Side-chain swaps in a minibinder against Unc45A

The target is Unc45A, with the sequence: MQLSDSTYSAIRALCKQGDDLVKAGDLDAAKQNYIAALRLLPENHQEWEAATWIYVAIGDVHYRMKNYDKAFKCFFNAVQCPKGLGNPYIHLRLGQLYYEQENFEKAVDELTRAYMGAGIGIFLEDDPKYLEFLETNIEI

The starting binder has the sequence: MSKEEKLLNLKEMFEVFDEFVKENGVEDKEFIKFVKEQFSKQPGLKIKYKILKRIFKEMLALR

This is the structural model for those sequences.
Amino acid sequence: MQLSDSTYSAIRALCKQGDDLVKAGDLDAAKQNYIAALRLLPENHQEWEAATWIYVAIGDVHYRMKNYDKAFKCFFNAVQCPKGLGNPYIHLRLGQLYYEQENFEKAVDELTRAYMGAGIGIFLEDDPKYLEFLETNIEI
Amino acid sequence: MSKEEKLLNLKEMFEVFDEFVKENGVEDKEFIKFVKEQFSKQPGLKIKYKILKRIFKEMLALR
């Protein structure tokens, strides 16, 4: 299935505007742009590759705002969308969020998936506790 | 240590995955290729058997 050119262009424009708002530090306005982009998708969002990047973008905004329940829902939706499975960033965020929920079994599974895809480097921008936790459960 | 806690190298992970494919009747060749590519990216990584089995189940459920 393919989006119409006008729908795809509108989604791209809203996401670009959302990205600029994130850079400007206006996270609420950025979120509204990404939500508007998501609403342009036909129903069954999980069939569209655009849904994957939009859910990641919304999840990042919520993660920065410390809205962890909403961030988790976004990344959990993203991993179910096209090309979400195996995306190391999605798995990293899910693993970190599971860790904060004290679901350590799922945390180790997701963090392992992030390491499989991207190696140690994806962990180095965040709190070192997540890599330290992973290293108690696998051998790197 | 139990089988569940055994750290598996890449060869052992492929053996476990081949058995998983048989046991679950997996016939999707693109999925099989995708999984093998994923755990080949870090060839020095050793993963506990129990973690690996859960990862395979999750990947199958999400394909």
């Amino acid at each position: 299935m393919q989006l119409s050119d006008s729908t795809y262009s509108a989604i791209r424009a809203l996401c670009k505007q959302g990205d600029d708002l994130v850079k400007a530090g206006d996270l609420d306005a950025a979120k509204q742009n990404y939500i508007a982009a998501l609403r342009l998708l036909p129903e069954n969002h999980q069939e569209w590759e655009a849904a994957t990047w939009i859910y990641v973008a919304i999840g990042d905004v919520h993660y920065r705002m410390k809205n962890y329940d909403k961030a988790f829902k976004c990344f959990f939706n993203a991993v179910q969308c096209p090309k979400g499975l195996g995306n190391p960033y999605i798995h990293l965020r899910l693993g970190q969020l599971y860790y904060e929920q004290e679901n350590f079994e799922k945390a180790v599974d997701e963090l392992t998936r992030a390491y499989m895809g991207a190696g140690i480097g994806i962990f180095l921008e965040d709190d070192p506790k997540y890599l330290e936790f992973l290293e108690t459960n696998i051998e790197i | 240590m139990s089988k569940e806690e055994k750290l598996l190298n890449l060869k052992e992970m492929f053996e476990v995955f081949d058995e998983f494919v048989k046991e679950n009747g997996v016939e999707d060749k693109e999925f099989i290729k995708f999984v093998k590519e994923q755990f080949s990216k870090q060839p020095g990584l050793k993963i506990k058997y129990k973690i690996l089995k859960r990862i395979f189940k999750e990947m199958l459920a999400l394909r």

All structures and outcomes here are computed predictions rather than measurements.

The first mutant, Q42->M, is predicted to bind far worse than the starting design. In the starting binder, Q42 sits in a loop and rests against target Y115 and M116. With methionine there, the model cannot place the binder with confidence. Methionine has a similar length but lacks the amide, which suggests that a polar tip matters here. The starting design remains the running best.

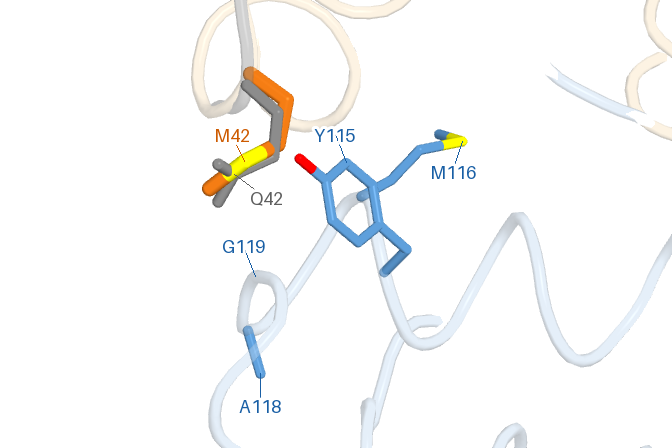
The Q42->M swap beside target Y115, M116, A118 and G119, with the old side chain in gray, the new one in orange and target residues in blue. These views use one predicted model apiece and draw its polar contacts as dashes; some don't hold up in repeat predictions, and the text doesn't count them.

The swap K48->L also ranks far worse. Binder K48 lies in the same loop, against target N137, and the leucine mutant has no reliable bound arrangement. A branched hydrocarbon may be a poor neighbor for the polar asparagine, although there are no trustworthy new contacts against which to check that idea.

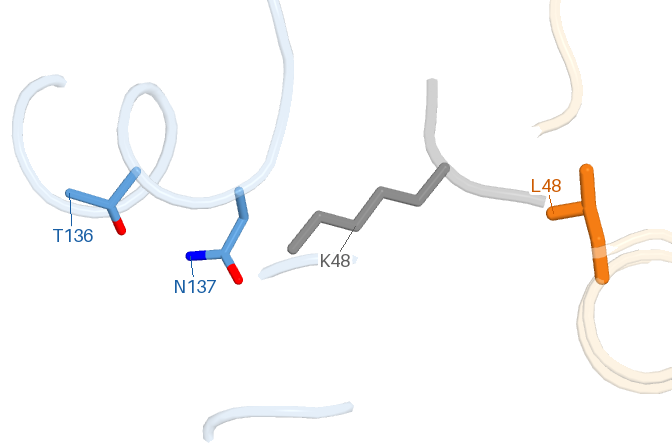
The K48->L mutant laid onto the earlier design's pose, near target T136 and N137.

With F39->Y, the predicted effect is strongly negative. F39, in helix 2 of the binder, meets target M116, a familiar pairing of an aromatic ring with methionine. Tyrosine adds only a hydroxyl, yet the binder's placement becomes uncertain. The site may lack either room or a hydrogen-bond partner for that group.

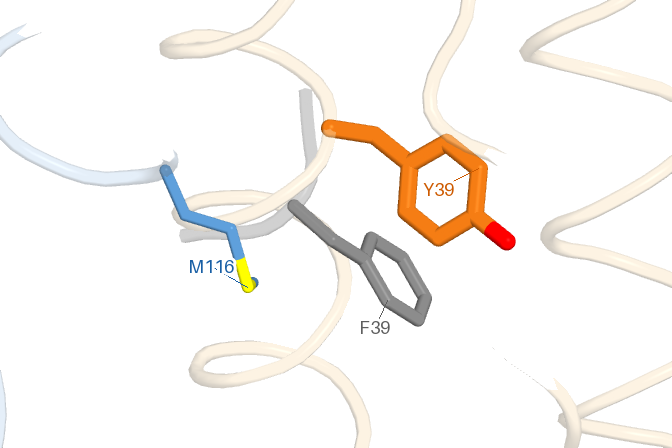
The F39->Y mutant superimposed on the earlier design's pose, beside target M116.

The double mutant L7->H and Q42->E is predicted to bind worse. At binder loop position 7, histidine keeps the contact with target E139 and adds I138, while binder E42 keeps target Y115 and M116 and adds G119. Elsewhere, binder K46 loses its salt bridge to target E139, and binder K48 and I51 both leave target N137. These losses may outweigh the gains, but neither swap can be blamed alone.

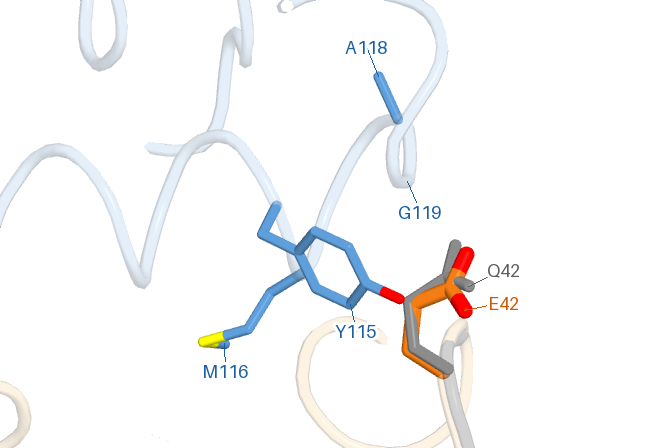
The Q42->E swap with target Y115, M116, A118 and G119.

I51->Y is expected to reduce affinity. In helix 3 of the binder, I51 lies against target V108 and N137. Tyrosine retains both and forms a hydrogen bond to N137, while target R113 gains a backbone hydrogen bond with binder I55 and a salt bridge with binder E58. The contacts do not explain the decline, and they show that extra polar interactions need not improve a prediction.

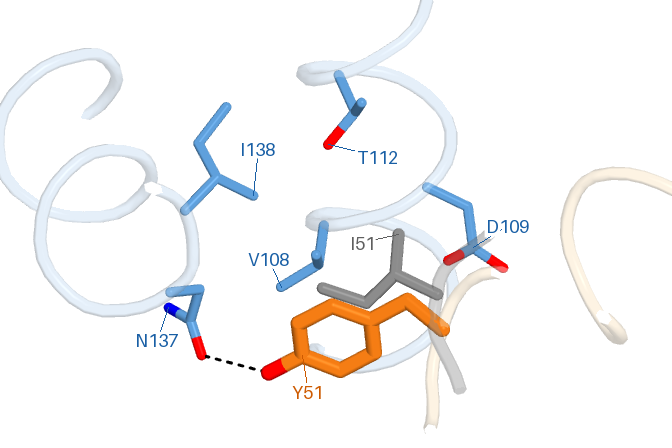
The I51->Y swap among target V108, D109, T112, N137 and I138.

The V35->I mutant ranks about the same as the running best. Neither valine nor the slightly larger isoleucine makes lasting contact with the target from this position in binder helix 2. A salt bridge appears between binder E58 and target R113 without evident benefit, and the swap is not carried forward.

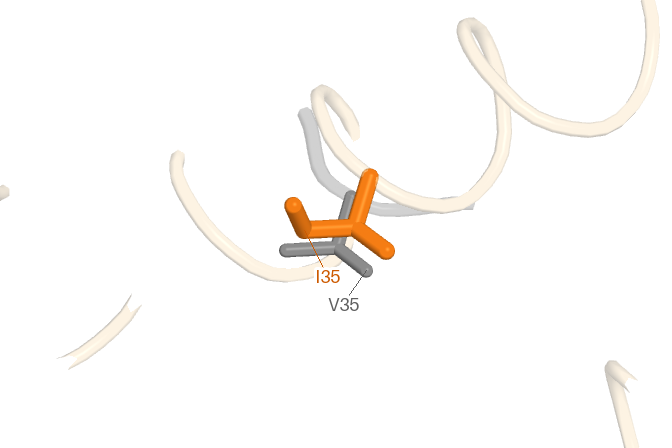
The V35->I swap, with no target residue close enough to be drawn.

Combining L45->H with I47->Y makes the design much less likely to bind, by the model. Both positions are in the binder loop between helices 2 and 3, where L45 nestles against target Y115 and I138, and I47 against target T112. The mutant yields no dependable complex. A polar ring and a bulky aromatic plausibly disrupt the fit of these aliphatic side chains, though their effects cannot be separated.

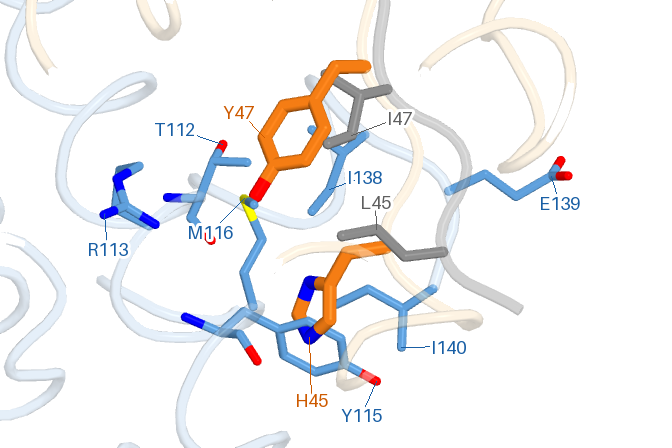
The L45->H and I47->Y mutant laid onto the earlier design's pose, near target residues including T112, Y115, M116 and I138.

K48->P is predicted to bind far better. Proline keeps this loop position's contact with target N137 and also reaches I138. Binder E58 gains a salt bridge with target R113, while binder I51 leaves target N137 and binder M59 leaves target R113. Since leucine fares so poorly here, simply removing the charge is an unlikely explanation. More plausibly, the compact proline ring restricts the backbone and holds the loop in a shape that suits the target. This mutant becomes the running best, and P48 is carried forward.

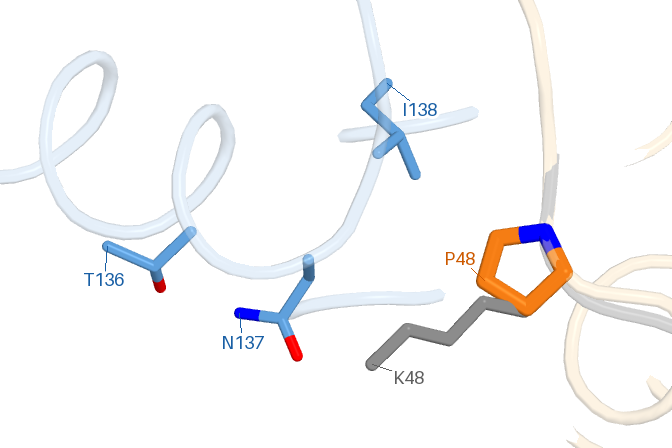
The K48->P swap beside target T136, N137 and I138.

On this new background, Q42->S ranks far worse. Serine forms hydrogen bonds to the backbone of target Y115 and M116 but gives up the packing that glutamine provides against them. The salt bridge between binder E58 and target R113 also goes, and new packing by binder L45, I47 and M59 does not compensate. Taken with the methionine result, this suggests that position 42 needs both reach and polarity.

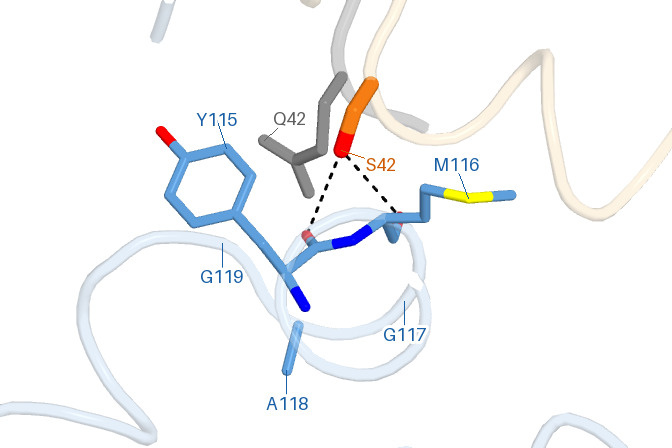
The Q42->S swap alongside the target stretch from Y115 to G119.

Together, F14->E and I51->D are expected to reduce affinity sharply. Position 14, in binder helix 1, has no stable target contact before or after the swap. Binder D51 still touches target V108, as isoleucine does, but brings a negative charge close to target D109. Repulsion is a reasonable inference, although replacing F14 with a charged residue could also damage the binder's own fold.

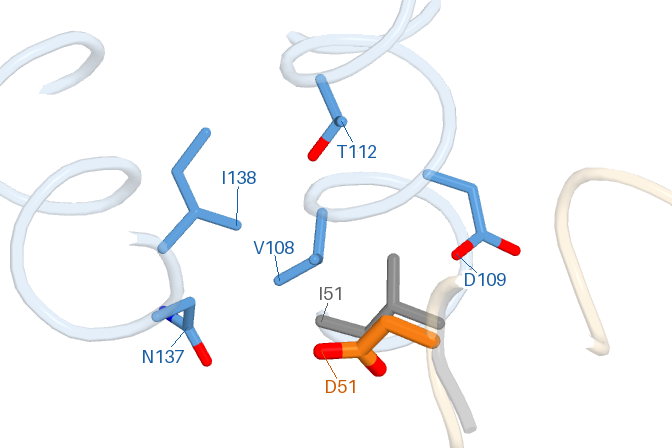
The I51->D swap among target V108, D109, T112, N137 and I138.

The predicted effect of I55->Y is negative. In the running best, I55 extends from binder helix 3 to target D109, T112 and R113. Tyrosine keeps R113 and reaches M116 but loses D109 and T112, and binder F34 parts from target L85. The large ring seems unable to settle where isoleucine fits against the target helix.

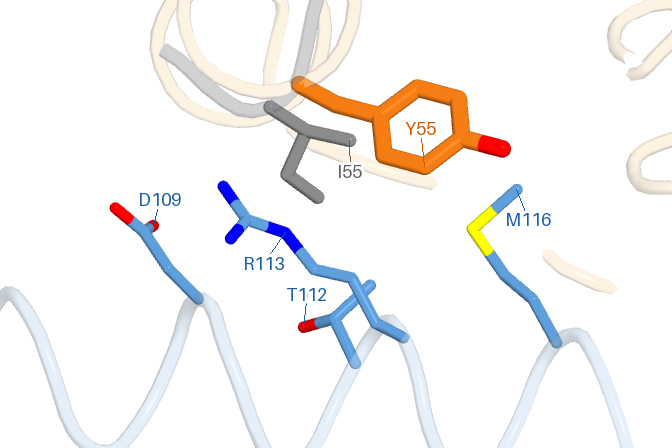
The I55->Y swap with target D109, T112, R113 and M116.

A mutant carrying L7->F and M13->K is far less likely to bind, by the model. Beforehand, binder loop residue L7 only grazes target E139, and M13 in binder helix 1 has no persistent target contact. Afterward, the model finds no convincing way to seat the binder. Such sparse contacts do not account for so large a drop, and a disturbance within the binder is only a possibility.

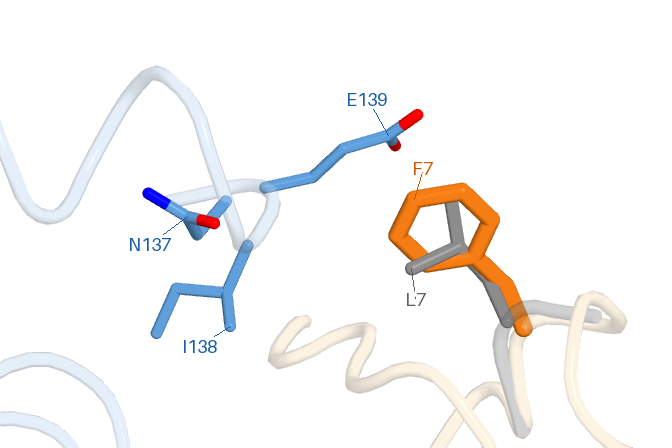
The L7->F swap near target N137, I138 and E139.

I55->T ranks far worse than the running best. Threonine branches near the backbone as isoleucine does, but it is shorter and polar. The packing against target D109, T112 and R113 dwindles to a faint touch on R113. Binder L45 and I47 pick up target M116, and binder I51 picks up target T112, but these contacts apparently cannot replace the nonpolar bulk lost from helix 3.

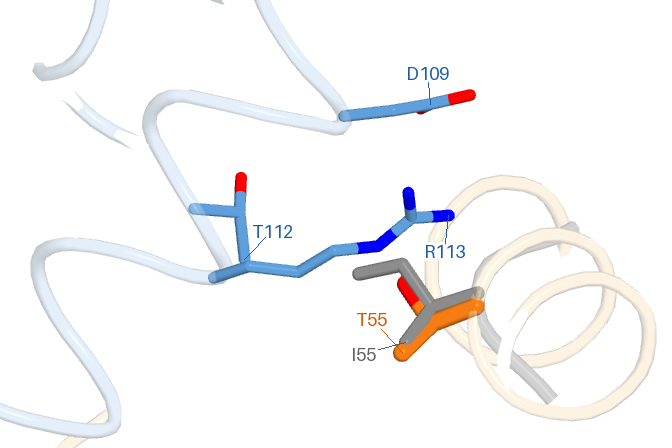
The I55->T swap facing target D109, T112 and R113.

At the same position, I55->V is predicted to bind worse. Valine retains target D109 and R113 and makes a backbone hydrogen bond with R113, but it no longer reaches T112. The penalty is milder than for the similarly shaped threonine, which points to a preference for hydrocarbon. With tyrosine apparently too large and valine a little too small, isoleucine looks the closest fit of those tried.

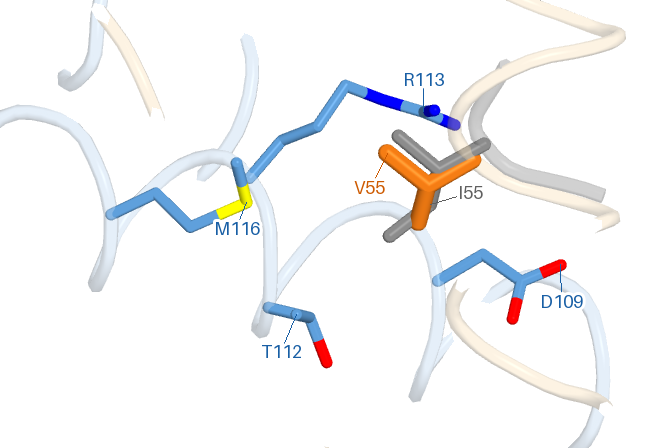
The I55->V swap with target D109, T112, R113 and M116.

For Q38->S, the predicted effect is roughly neutral. Q38, in binder helix 2, only brushes target G86 and M116, and serine keeps a light touch on M116. There seems to be little interaction to lose by shortening this side chain. The running best still carries K48->P alone.

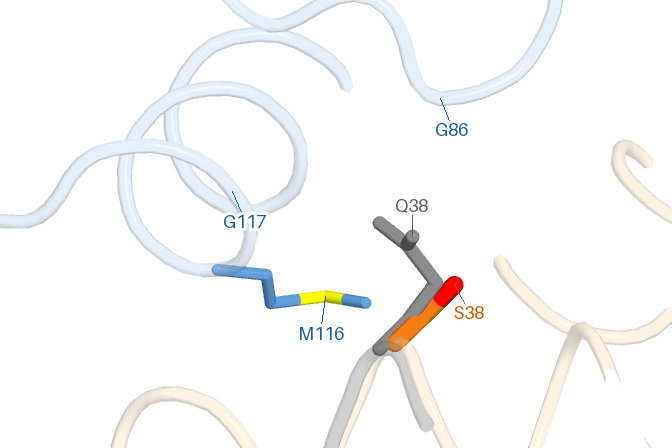
The Q38->S swap near target G86, M116 and G117.

The pair K46->I and M59->K ranks far worse. In the binder loop, isoleucine preserves the packing and the backbone-to-backbone hydrogen bond with target E139 but cannot form the lysine's salt bridge. In binder helix 3, K59 keeps target L85 but sets a positive charge near target R113. Binder I47 also loses target T112, and binder P48 loses target N137. Each swap looks electrostatically unfavorable, so either or both could be responsible.

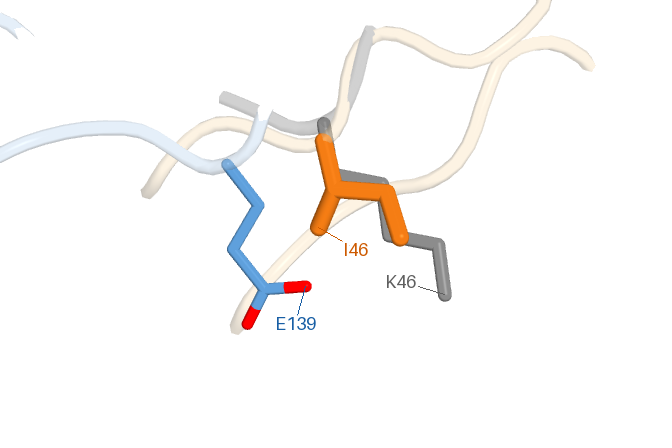
The K46->I swap beside target E139.

M59->W with L62->E is expected to enhance affinity. In the running best, both of these binder helix 3 residues touch only target L85. The broad tryptophan ring keeps L85 and extends to target R113 and M116. Glutamate also keeps L85 and forms a salt bridge with R113, although it sits near the like charge of target E110. Elsewhere, binder F34, I47 and I51 gain contacts with target G86, I138 and N137, respectively. Wider packing and charge pairing may both help, but neither swap is tested alone. Both join P48 in the new running best.

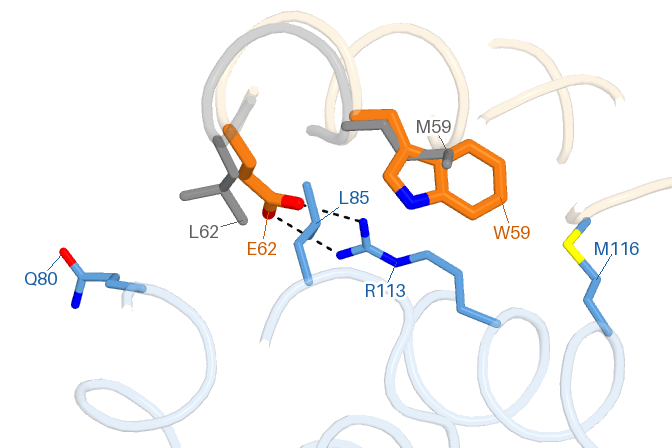
The M59->W and L62->E swaps with target Q80, L85, R113 and M116.

The mutant with R54->K and R63->K is predicted to bind far worse. From binder helix 3, R54 lies against target E105 and D109 and forms salt bridges with both, whereas lysine keeps only the bridge to E105. Position 63, at the binder's end, just skims target L85 with either residue. Position 54 is therefore the likelier cause, though it is not isolated: arginine's broad charged group can span neighboring acids more readily than lysine's amine.

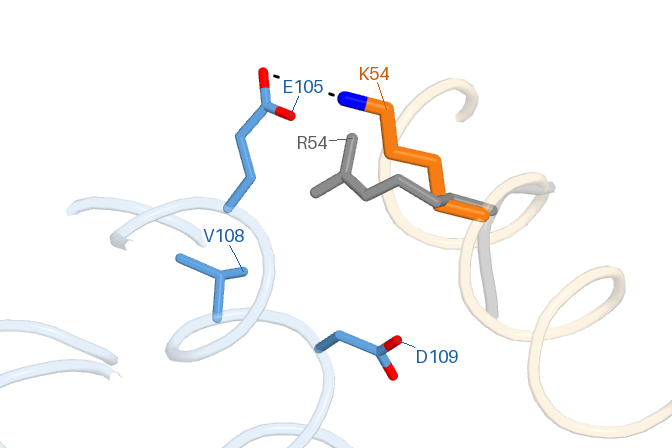
The R54->K swap facing target E105, V108 and D109.

L7->P leaves predicted binding about unchanged. Proline touches target E139 from this binder loop, as leucine does. Binder L45 gains target I140, while binder K46 loses its salt bridge to target E139 and binder I47 loses target I138. These shifts may offset one another, or each may matter little. The swap is not kept.

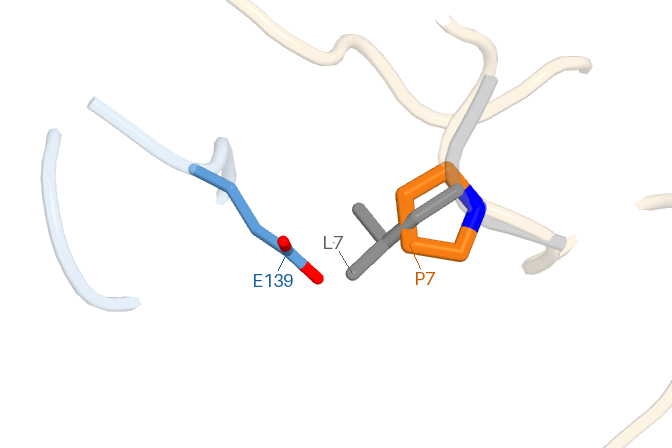
The L7->P swap beside target E139.

The best design overall carries K48->P, M59->W and L62->E. It ranks far better than the starting design, and its interface is predicted with confidence. Its sequence is: MSKEEKLLNLKEMFEVFDEFVKENGVEDKEFIKFVKEQFSKQPGLKIPYKILKRIFKEWLAER

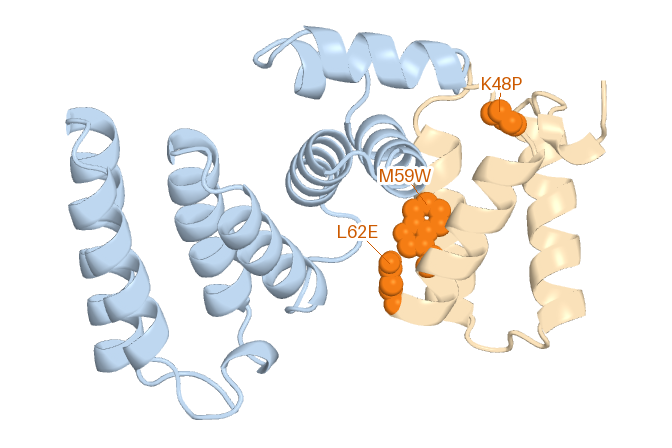
The whole final complex, with the target in pale blue, the binder in pale orange and the side chains that differ from the start as orange spheres.

The predictions favor a binder that lays helix 3 along the target's helical surface from E105 to M116. On the binder, they favor arginine at 54 to pair with target E105 and D109, and isoleucines at 51 and 55 to fit against target V108, T112 and R113. Tryptophan at 59 and glutamate at 62 are favored as a pair, covering target L85 and M116 and, along with binder E58, surrounding target R113 with packing and opposite charge.

Helix 2 and the following loop carry most of the remaining interface. Here the preferred binder residues are phenylalanine at 39 against target M116, a long, neutral, polar glutamine at 42 against target Y115 and M116, and proline at 48 against target N137 and I138. Aliphatic side chains at binder positions 45 and 47 and lysine at 46 also look worth keeping, though that evidence comes from double mutants. Binder positions 7, 35 and 38 each tolerate the single swap tried, without gain.

The predictions disfavor making binder position 55 smaller, polar or aromatic, and putting tyrosine at 39 or 51, methionine or serine at 42, or leucine at 48. Less directly, they argue against lysine at 54, an acid at 51 beside target D109, and a base at 59 beside target R113. Across the site, they favor side chains closely matched to the target in size and charge over those that merely add a hydrogen bond.